Sequence changes in a nanobody against a bacterial SCP orthologue domain

The target is a bacterial SCP orthologue domain-containing protein from Actinomycetota: MAEAGPDPVAEYVAAQAQSQPVPRRIRAAAVRRLLAELAERAPGRSVEVRIPPDGVVQAVPGPPHRRGTPGAVVEMTPDAFLALALDRATWQQLTAQGAVLASGERADLSQYFPLRRR

The starting nanobody, numbered sequentially along its chain: QVQLVESGGGLVQAGGSLRLSCAASGNIAVINTMGWYRQTPGSQRELVATIRFVAGYAAGNTNYVDSVKGRFTISGDNAKNTVYLQMSSLKPEDTAVYYCNLNNKFAPRRRSYDYWGQGTQVTVSS

Here is the predicted structure of the unmutated complex.
């Protein structure tokens, strides 16, 4: 069944390479595709990964969040997430620069990145 | 610490063109904004153009003051941490000292910091 459309990550990369503004719809589609890839690579519900406004997933093996306390949360902007996922910045760089807010157990996601080779 | 090195200013006749460049080095945030401001004696610095970078790639989000739209173009060089201002159809009122600026954005909750170059003179004769 040949239902796959164009790869939104490739579309984002092509737009960025032209040194032109990347339309928000293209950026968001790339973020959502890469979040889905993260969740496939690291299946689980122990970490909520938030990339506002473009998307959110649950990921990473381990005990799920229990009612009444916050679970592990990772939050970053779409641009930070895309740089991380596409091997243009490391988890360590982004964390040292305050571009990733990570709280809770198992919130260090460095082992799962990059999602795409540069 | 971030250092900015500007070049490309000079004297040009009205209608002419110049290309300014600014190379950045030091502790540059993965997400930052670079650009150009200009100042004449007795006035405040005026924004001319800015562009956002992500991991050294120009990410779009260009911003221009109205008086230069259509005449000036800001761009970046991914390999060199460098921003350019291509100035065309220059007018005597574009005469000013042009300063490179880099703003480190440590998103989402961190303060931003501005860094400035020493300035390069652009003089447009009639």
């Amino acid at each position: 069944m040949a239902e796959a459309g164009p790869d939104p990550v490739a579309e984002y990369v092509a737009a960025q390479a032209q040194s032109q503004p990347v339309p928000r719809r293209i950026r968001a589609a790339a973020v959502r595709r890469l979040l889905a890839e993260l969740a496939e690579r690291a299946p689980g519900r122990s970490v909520e990964v938030r990339i506002p406004p473009d998307g959110v997933v649950q990921a990473v093996p381990g005990p799920p969040h229990r009612r009444g306390t916050p679970g592990a949360v990772v939050e970053m902007t779409p641009d930070a997430f895309l740089a991380l996922a596409l091997d243009r910045a490391t988890w360590q760089q982004l964390t040292a620069q305050g571009a990733v807010l990570a709280s809770g157990e198992r919130a260090d996601l460095s082992q799962y990145f990059p999602l795409r080779r540069r | 610490q971030v250092q900015l090195v500007e070049s490309g200013g000079g004297l040009v006749q009205a209608g002419g063109s110049l290309r300014l460049s600014c190379a950045a080095s030091g502790n540059i945030a993965v997400i930052n904004t670079m650009g150009w401001y200009r100042q004449t004696p007795g006035s405040q610095r005026e924004l001319v153009a800015t562009i956002r970078f992500v991991a050294g790639y120009a990410a779009g989000n260009t911003n221009y003051v109205d008086s230069v739209k259509g005449r000036f173009t800001i761009s970046g060089d991914n390999a060199k941490n460098t921003v350019y201002l291509q100035m065309s159809s220059l007018k005597p009122e574009d005469t000013a000292v042009y300063y490179c600026n880099l703003n480190n954005k440590f998103a989402p909750r961190r303060r931003s910091y501005d860094y400035w170059g020493q300035g390069t003179q652009v003089t447009v004769s009639s």

All structures and outcomes here are computed rather than measured, with each swap judged by its predicted interface.

1. What happens with Pro108→Leu + Tyr113→Asp in CDR3, where the proline rests on target Leu101 and the tyrosine has no steady partner? The candidate ranks better and becomes the parent sequence. Leu108 reaches target Thr77, Ala99 and Val100 as well as Leu101, while Asp113 stays off the interface. Removing proline may let the loop settle more comfortably, though neither swap is tested alone.

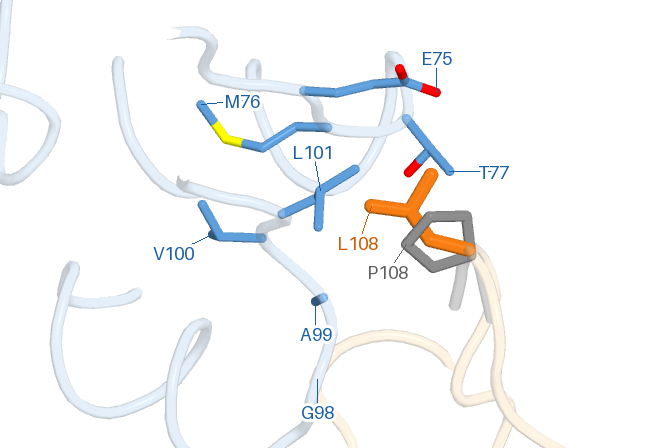
Pro108→Leu near target Thr77, Ala99, Val100 and Leu101, with the old side chain gray, the new one orange and target residues blue. Only one of the repeated predictions is pictured each time, with dashes for its possible hydrogen bonds; the text goes by what most predictions agree on, which may be fewer bonds.

2. Does Phe53→Arg matter, at a CDR2 position with no steady hold on the target? The ranking hardly moves, and the parent sequence stays. Arg53 finds no partner either, which may explain the tolerance. Elsewhere, a backbone hydrogen bond forms between binder Ala58 and target Gln16, and another disappears between binder Ile28 and target Gln97.

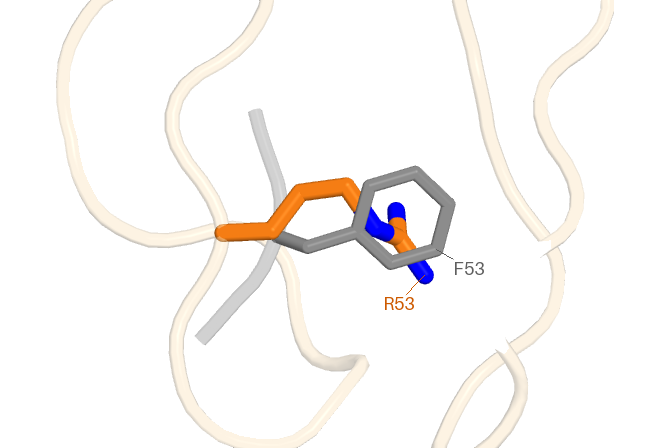
Phe53→Arg, with no target residue near enough to draw.

3. What about Asn27→Ser + Arg110→His, when the CDR1 asparagine only grazes target Gln97 and the CDR3 arginine makes no lasting contact? This candidate ranks about level and is not kept. Neither new residue engages the target, so both positions seem peripheral.

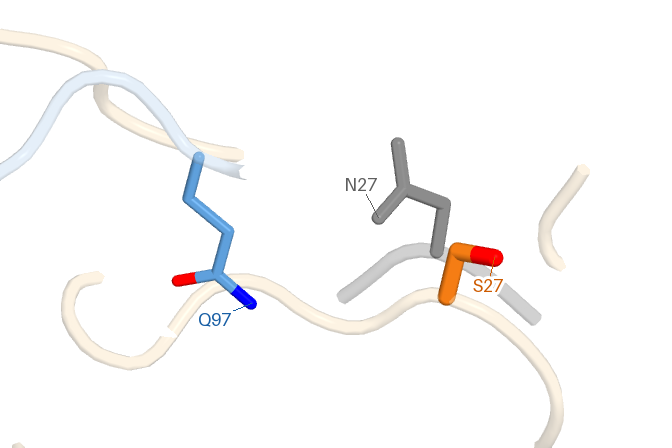
Asn27→Ser beside target Gln97.

4. In CDR2, Val54 lies against target Asp79, so how does Val54→His fare? It ranks far worse and is dropped. The nanobody can no longer be placed reliably, leaving no new contacts to read. A plausible inference is that this spot suits a compact, nonpolar side chain more than a bulky, polar ring.

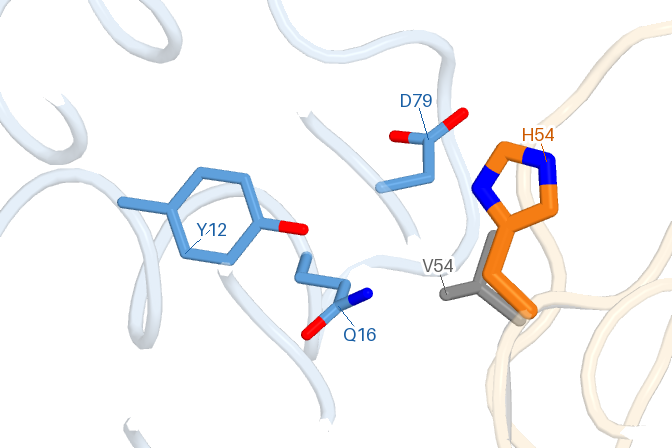
Val54→His with target Tyr12, Gln16 and Asp79.

5. What follows from Phe53→Arg + Leu108→Asn, with the phenylalanine off the interface and the leucine against target Thr77, Ala99, Val100 and Leu101? The pair ranks better, and both swaps enter the parent sequence. In a shifted pose, Asn108 hydrogen-bonds to the backbone of target Ala96 and meets Gln97 and Gly98, while Arg53 remains unengaged. Binder Gly76 gains a backbone hydrogen bond to target Ser19, and binder Ile28 loses its bond to target Gln97. Since Phe53→Arg alone changes little, Asn108 is the likelier cause, perhaps because its amide suits the exposed backbone at a helix end.

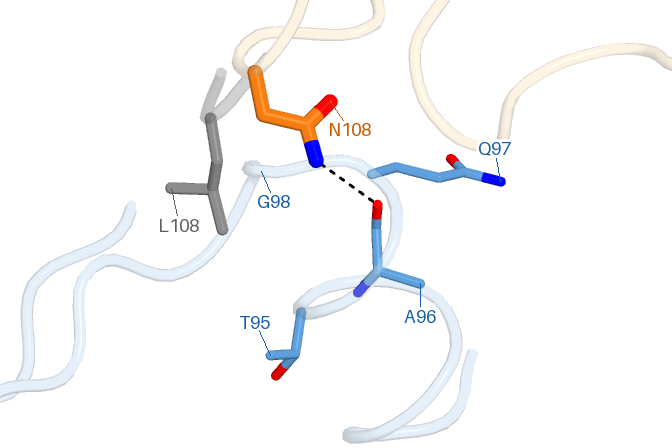
Leu108→Asn near target Ala96, Gln97 and Gly98, with the old binder laid onto the new pose.

6. CDR2's Tyr57 leans on target Gln16 and Arg88, while CDR3's Ala107 touches target Gly98 and hydrogen-bonds to Gln97, backbone to backbone. What does Tyr57→Gly + Ala107→Val do? It ranks far worse, with no dependable pose, and is set aside. Losing the ring or crowding the backbone bond with a branched side chain could each be responsible.

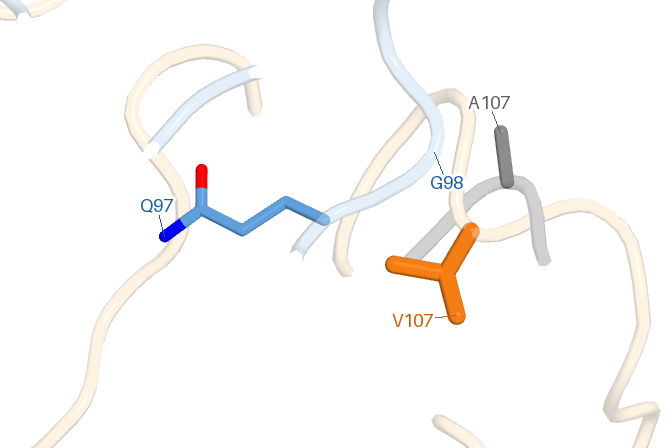
Ala107→Val beside target Gln97 and Gly98.

7. Arg52 in CDR2 forms a salt bridge with target Asp79 in the starting design but has no steady contact by now. What comes of reversing its charge with Arg52→Glu? The candidate ranks far better and takes over as the parent sequence. Glu52 has no steady contact either, but CDR1 readjusts: Ala29 meets target Gln97, and Ile31 makes a backbone hydrogen bond to that glutamine and replaces binder Val30 against target Leu94. The effect appears indirect, possibly through relief of repulsion beside binder Arg53, though the contacts do not establish this.

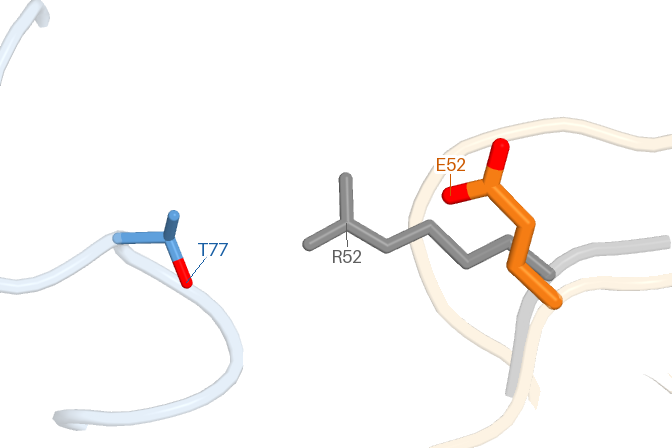
Arg52→Glu with target Thr77.

8. Binder Val54 and Ala59 both sit against target Asp79, so where does Val54→Asp + Ala59→Leu land? It ranks far worse and goes no further. No reliable pose emerges. Aspartate, like histidine earlier, makes position 54 polar, and it may also repel the target's carboxylate, while leucine may be too large for position 59.

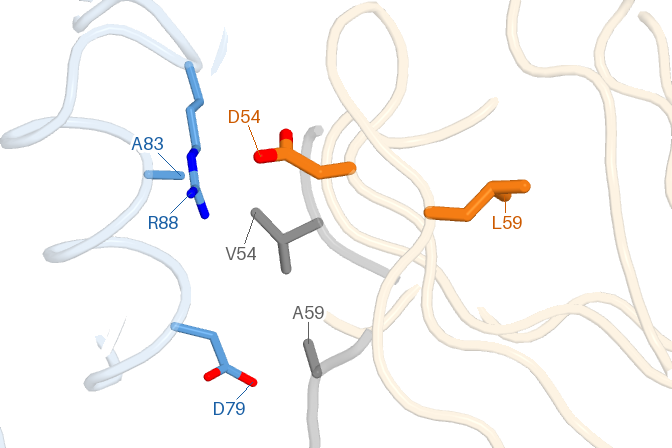
Val54→Asp + Ala59→Leu with target Asp79, Ala83 and Arg88.

9. How about Tyr57→Gly + Ala58→Gly, removing side chains that touch target Gln16 and Arg88, and target Gln20 and Pro21, respectively? The ranking is far worse, so the parent sequence stands. The nanobody's placement becomes uncertain, probably because adjacent glycines remove packing surface and loosen CDR2.

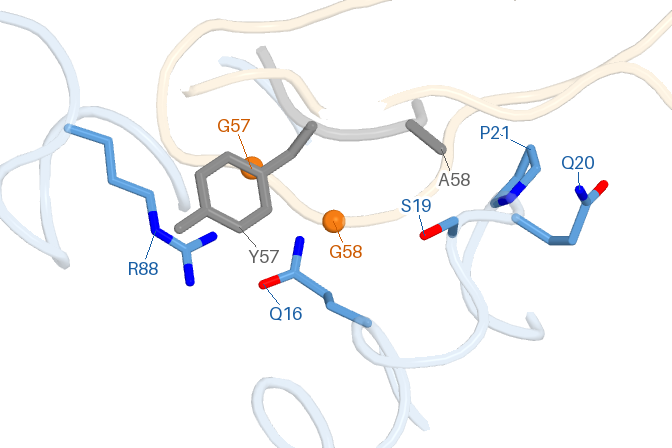
Tyr57→Gly + Ala58→Gly laid onto the earlier pose, near target Gln16, Gln20, Pro21 and Arg88.

10. Binder Val30 touches target Gln93 and makes a backbone hydrogen bond to Gln97, while binder Tyr57 still meets target Gln16 and Arg88. What is the effect of Val30→Thr + Tyr57→Leu? This pair ranks far worse and is discarded. The pose changes, with Thr30 just brushing target Ala96 and Gln97, and Leu57 lying on target Asp79 and Ala83. Added polarity at 30 or the missing ring at 57 might unseat the earlier arrangement.

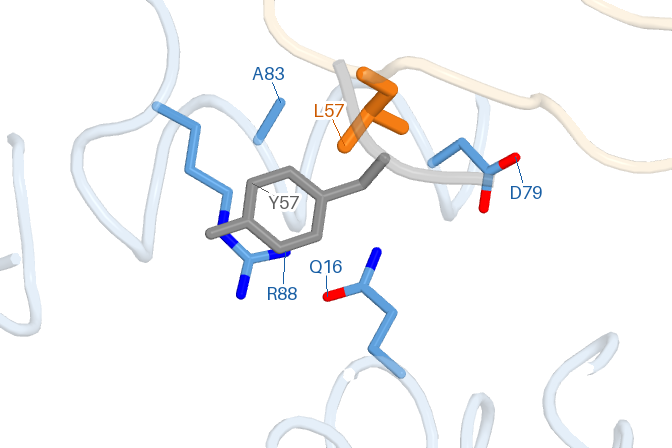
Tyr57→Leu among target Gln16, Asp79, Ala83 and Arg88.

11. Does Lys105→Ile + Phe106→Ser in CDR3 change anything, given that the lysine makes a backbone hydrogen bond to target Gln97 and the phenylalanine rests on the same residue? The candidate ranks about the same, and the parent sequence is retained. Ile105 keeps the bond, while Ser106 only skims the glutamine. The backbone seems to matter more here than either side chain.

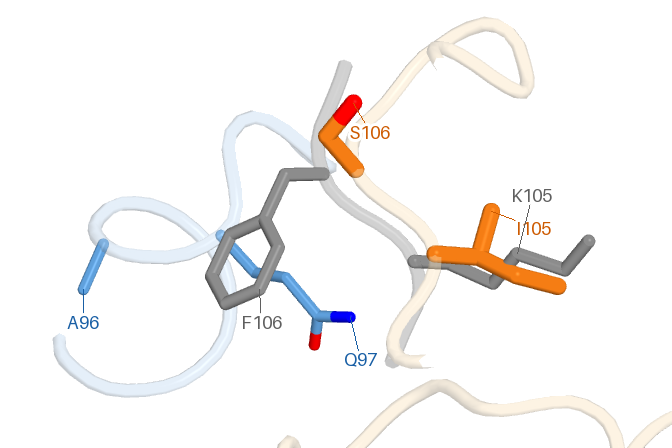
Lys105→Ile + Phe106→Ser beside target Ala96 and Gln97.

12. What should we expect of Val30→His + Ala59→Arg, with the valine at target Gln93 and Gln97 and the alanine at target Asp79? The result ranks far worse and is left behind. Arginine could in principle pair with the aspartate, but there is no trustworthy pose to show it. Either larger side chain may simply lack room.

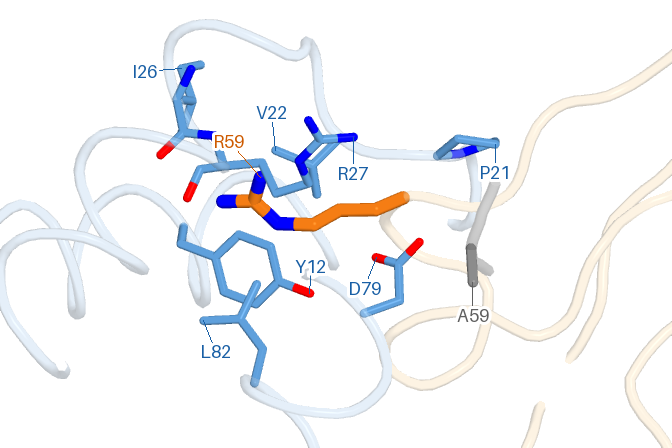
Ala59→Arg laid onto the earlier pose, near target Tyr12, Pro21, Asp79 and Leu82.

13. And Val30→Ile + Tyr57→Gly, lengthening the side chain by target Gln93 and Gln97 while removing the ring by target Gln16 and Arg88? It ranks far worse, yields no settled pose and is not adopted. Every candidate with Gly57 has fared this way, which casts suspicion on that swap without clearing Ile30.

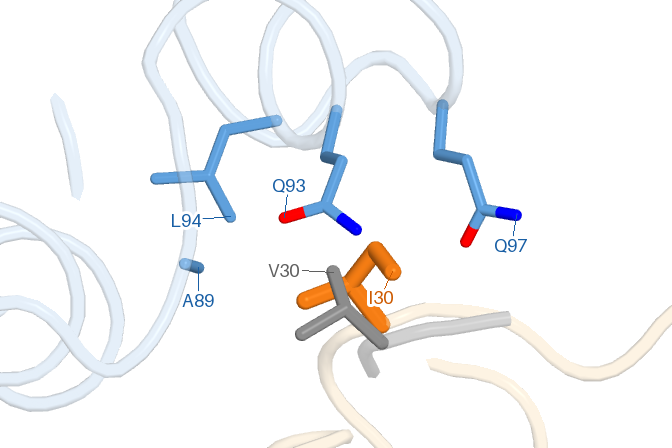
Val30→Ile with target Ala89, Gln93, Leu94 and Gln97.

14. How does Tyr57→Lys do alone, offering target Gln16 and Arg88 a long, charged chain in place of the ring? It ranks far worse, and tyrosine stays. Lys57 reaches the same partners, yet CDR1 shifts: Val30 trades target Gln93 for Ala89 and Leu94, binder Ile31 trades target Leu94 for Ala80, and binder Ala29 leaves target Gln97. Tyrosine's broad, flat ring probably fits against arginine and glutamine as the replacements cannot, and lysine may add charge repulsion.

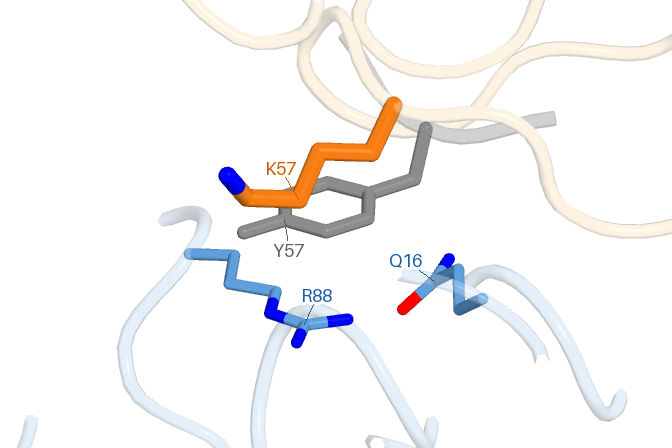
Tyr57→Lys with target Gln16 and Arg88.

15. What of Tyr57→His + Ala58→Ile, with a smaller ring where tyrosine meets target Gln16 and Arg88, and more bulk where alanine meets target Gln20 and Pro21? The candidate ranks far worse, leaving the parent sequence unchanged. No convincing placement is found. Histidine may cover too little surface, or isoleucine may crowd the target's loop.

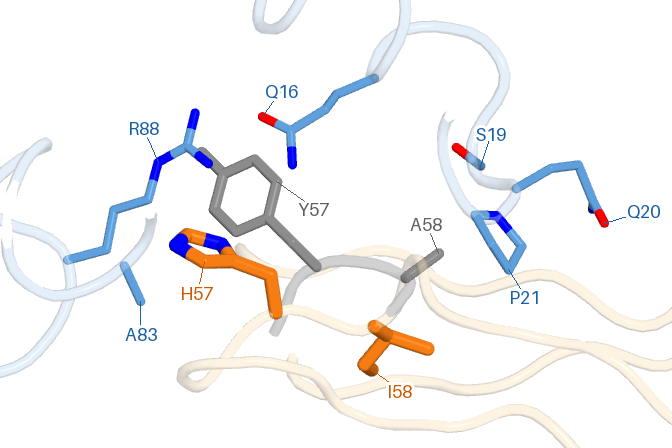
Tyr57→His + Ala58→Ile laid onto the earlier pose, near target Gln16, Gln20, Pro21 and Arg88.

The best design overall is candidate 7, carrying Arg52→Glu + Phe53→Arg + Pro108→Asn + Tyr113→Asp. It ranks far better than the start, and its interface is predicted with confidence.

Its sequence: QVQLVESGGGLVQAGGSLRLSCAASGNIAVINTMGWYRQTPGSQRELVATIERVAGYAAGNTNYVDSVKGRFTISGDNAKNTVYLQMSSLKPEDTAVYYCNLNNKFANRRRSDDYWGQGTQVTVSS

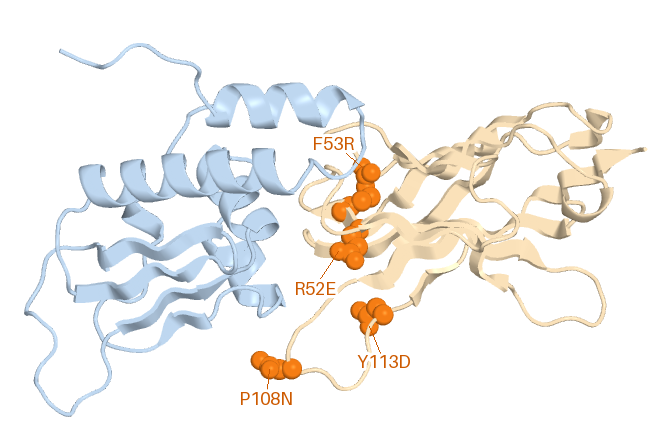
The final complex, with the target pale blue, the binder pale orange and side chains that differ from the start as orange spheres.

What, then, does this target want? The predictions favor a binder that surrounds target Gln97, with backbone hydrogen bonds from binder Val30, Ile31, Lys105 and Ala107, and with Ile31 also against target Leu94. In CDR2 they favor tyrosine at 57 against target Gln16 and Arg88, and compact, nonpolar valine at 54 against target Asp79. Small residues at binder 58 and 59 and valine at 30 also look preferable, though these change only in paired swaps. The framework contributes too, with Gly60, Ile74, Gly76 and Asn78 hydrogen-bonding to target Asp79, Gln20, Ser19 and Gln16, respectively.

Around that core, the predictions favor glutamate over arginine at binder 52, despite its lack of steady contact, and probably asparagine at 108. Binder positions 27, 53, 105, 106 and 110 tolerate the swaps tried. For predicted binding, the things to avoid are replacing Tyr57, putting polar or charged groups at 54 and, less certainly, adding bulk at 30, 58 or 59.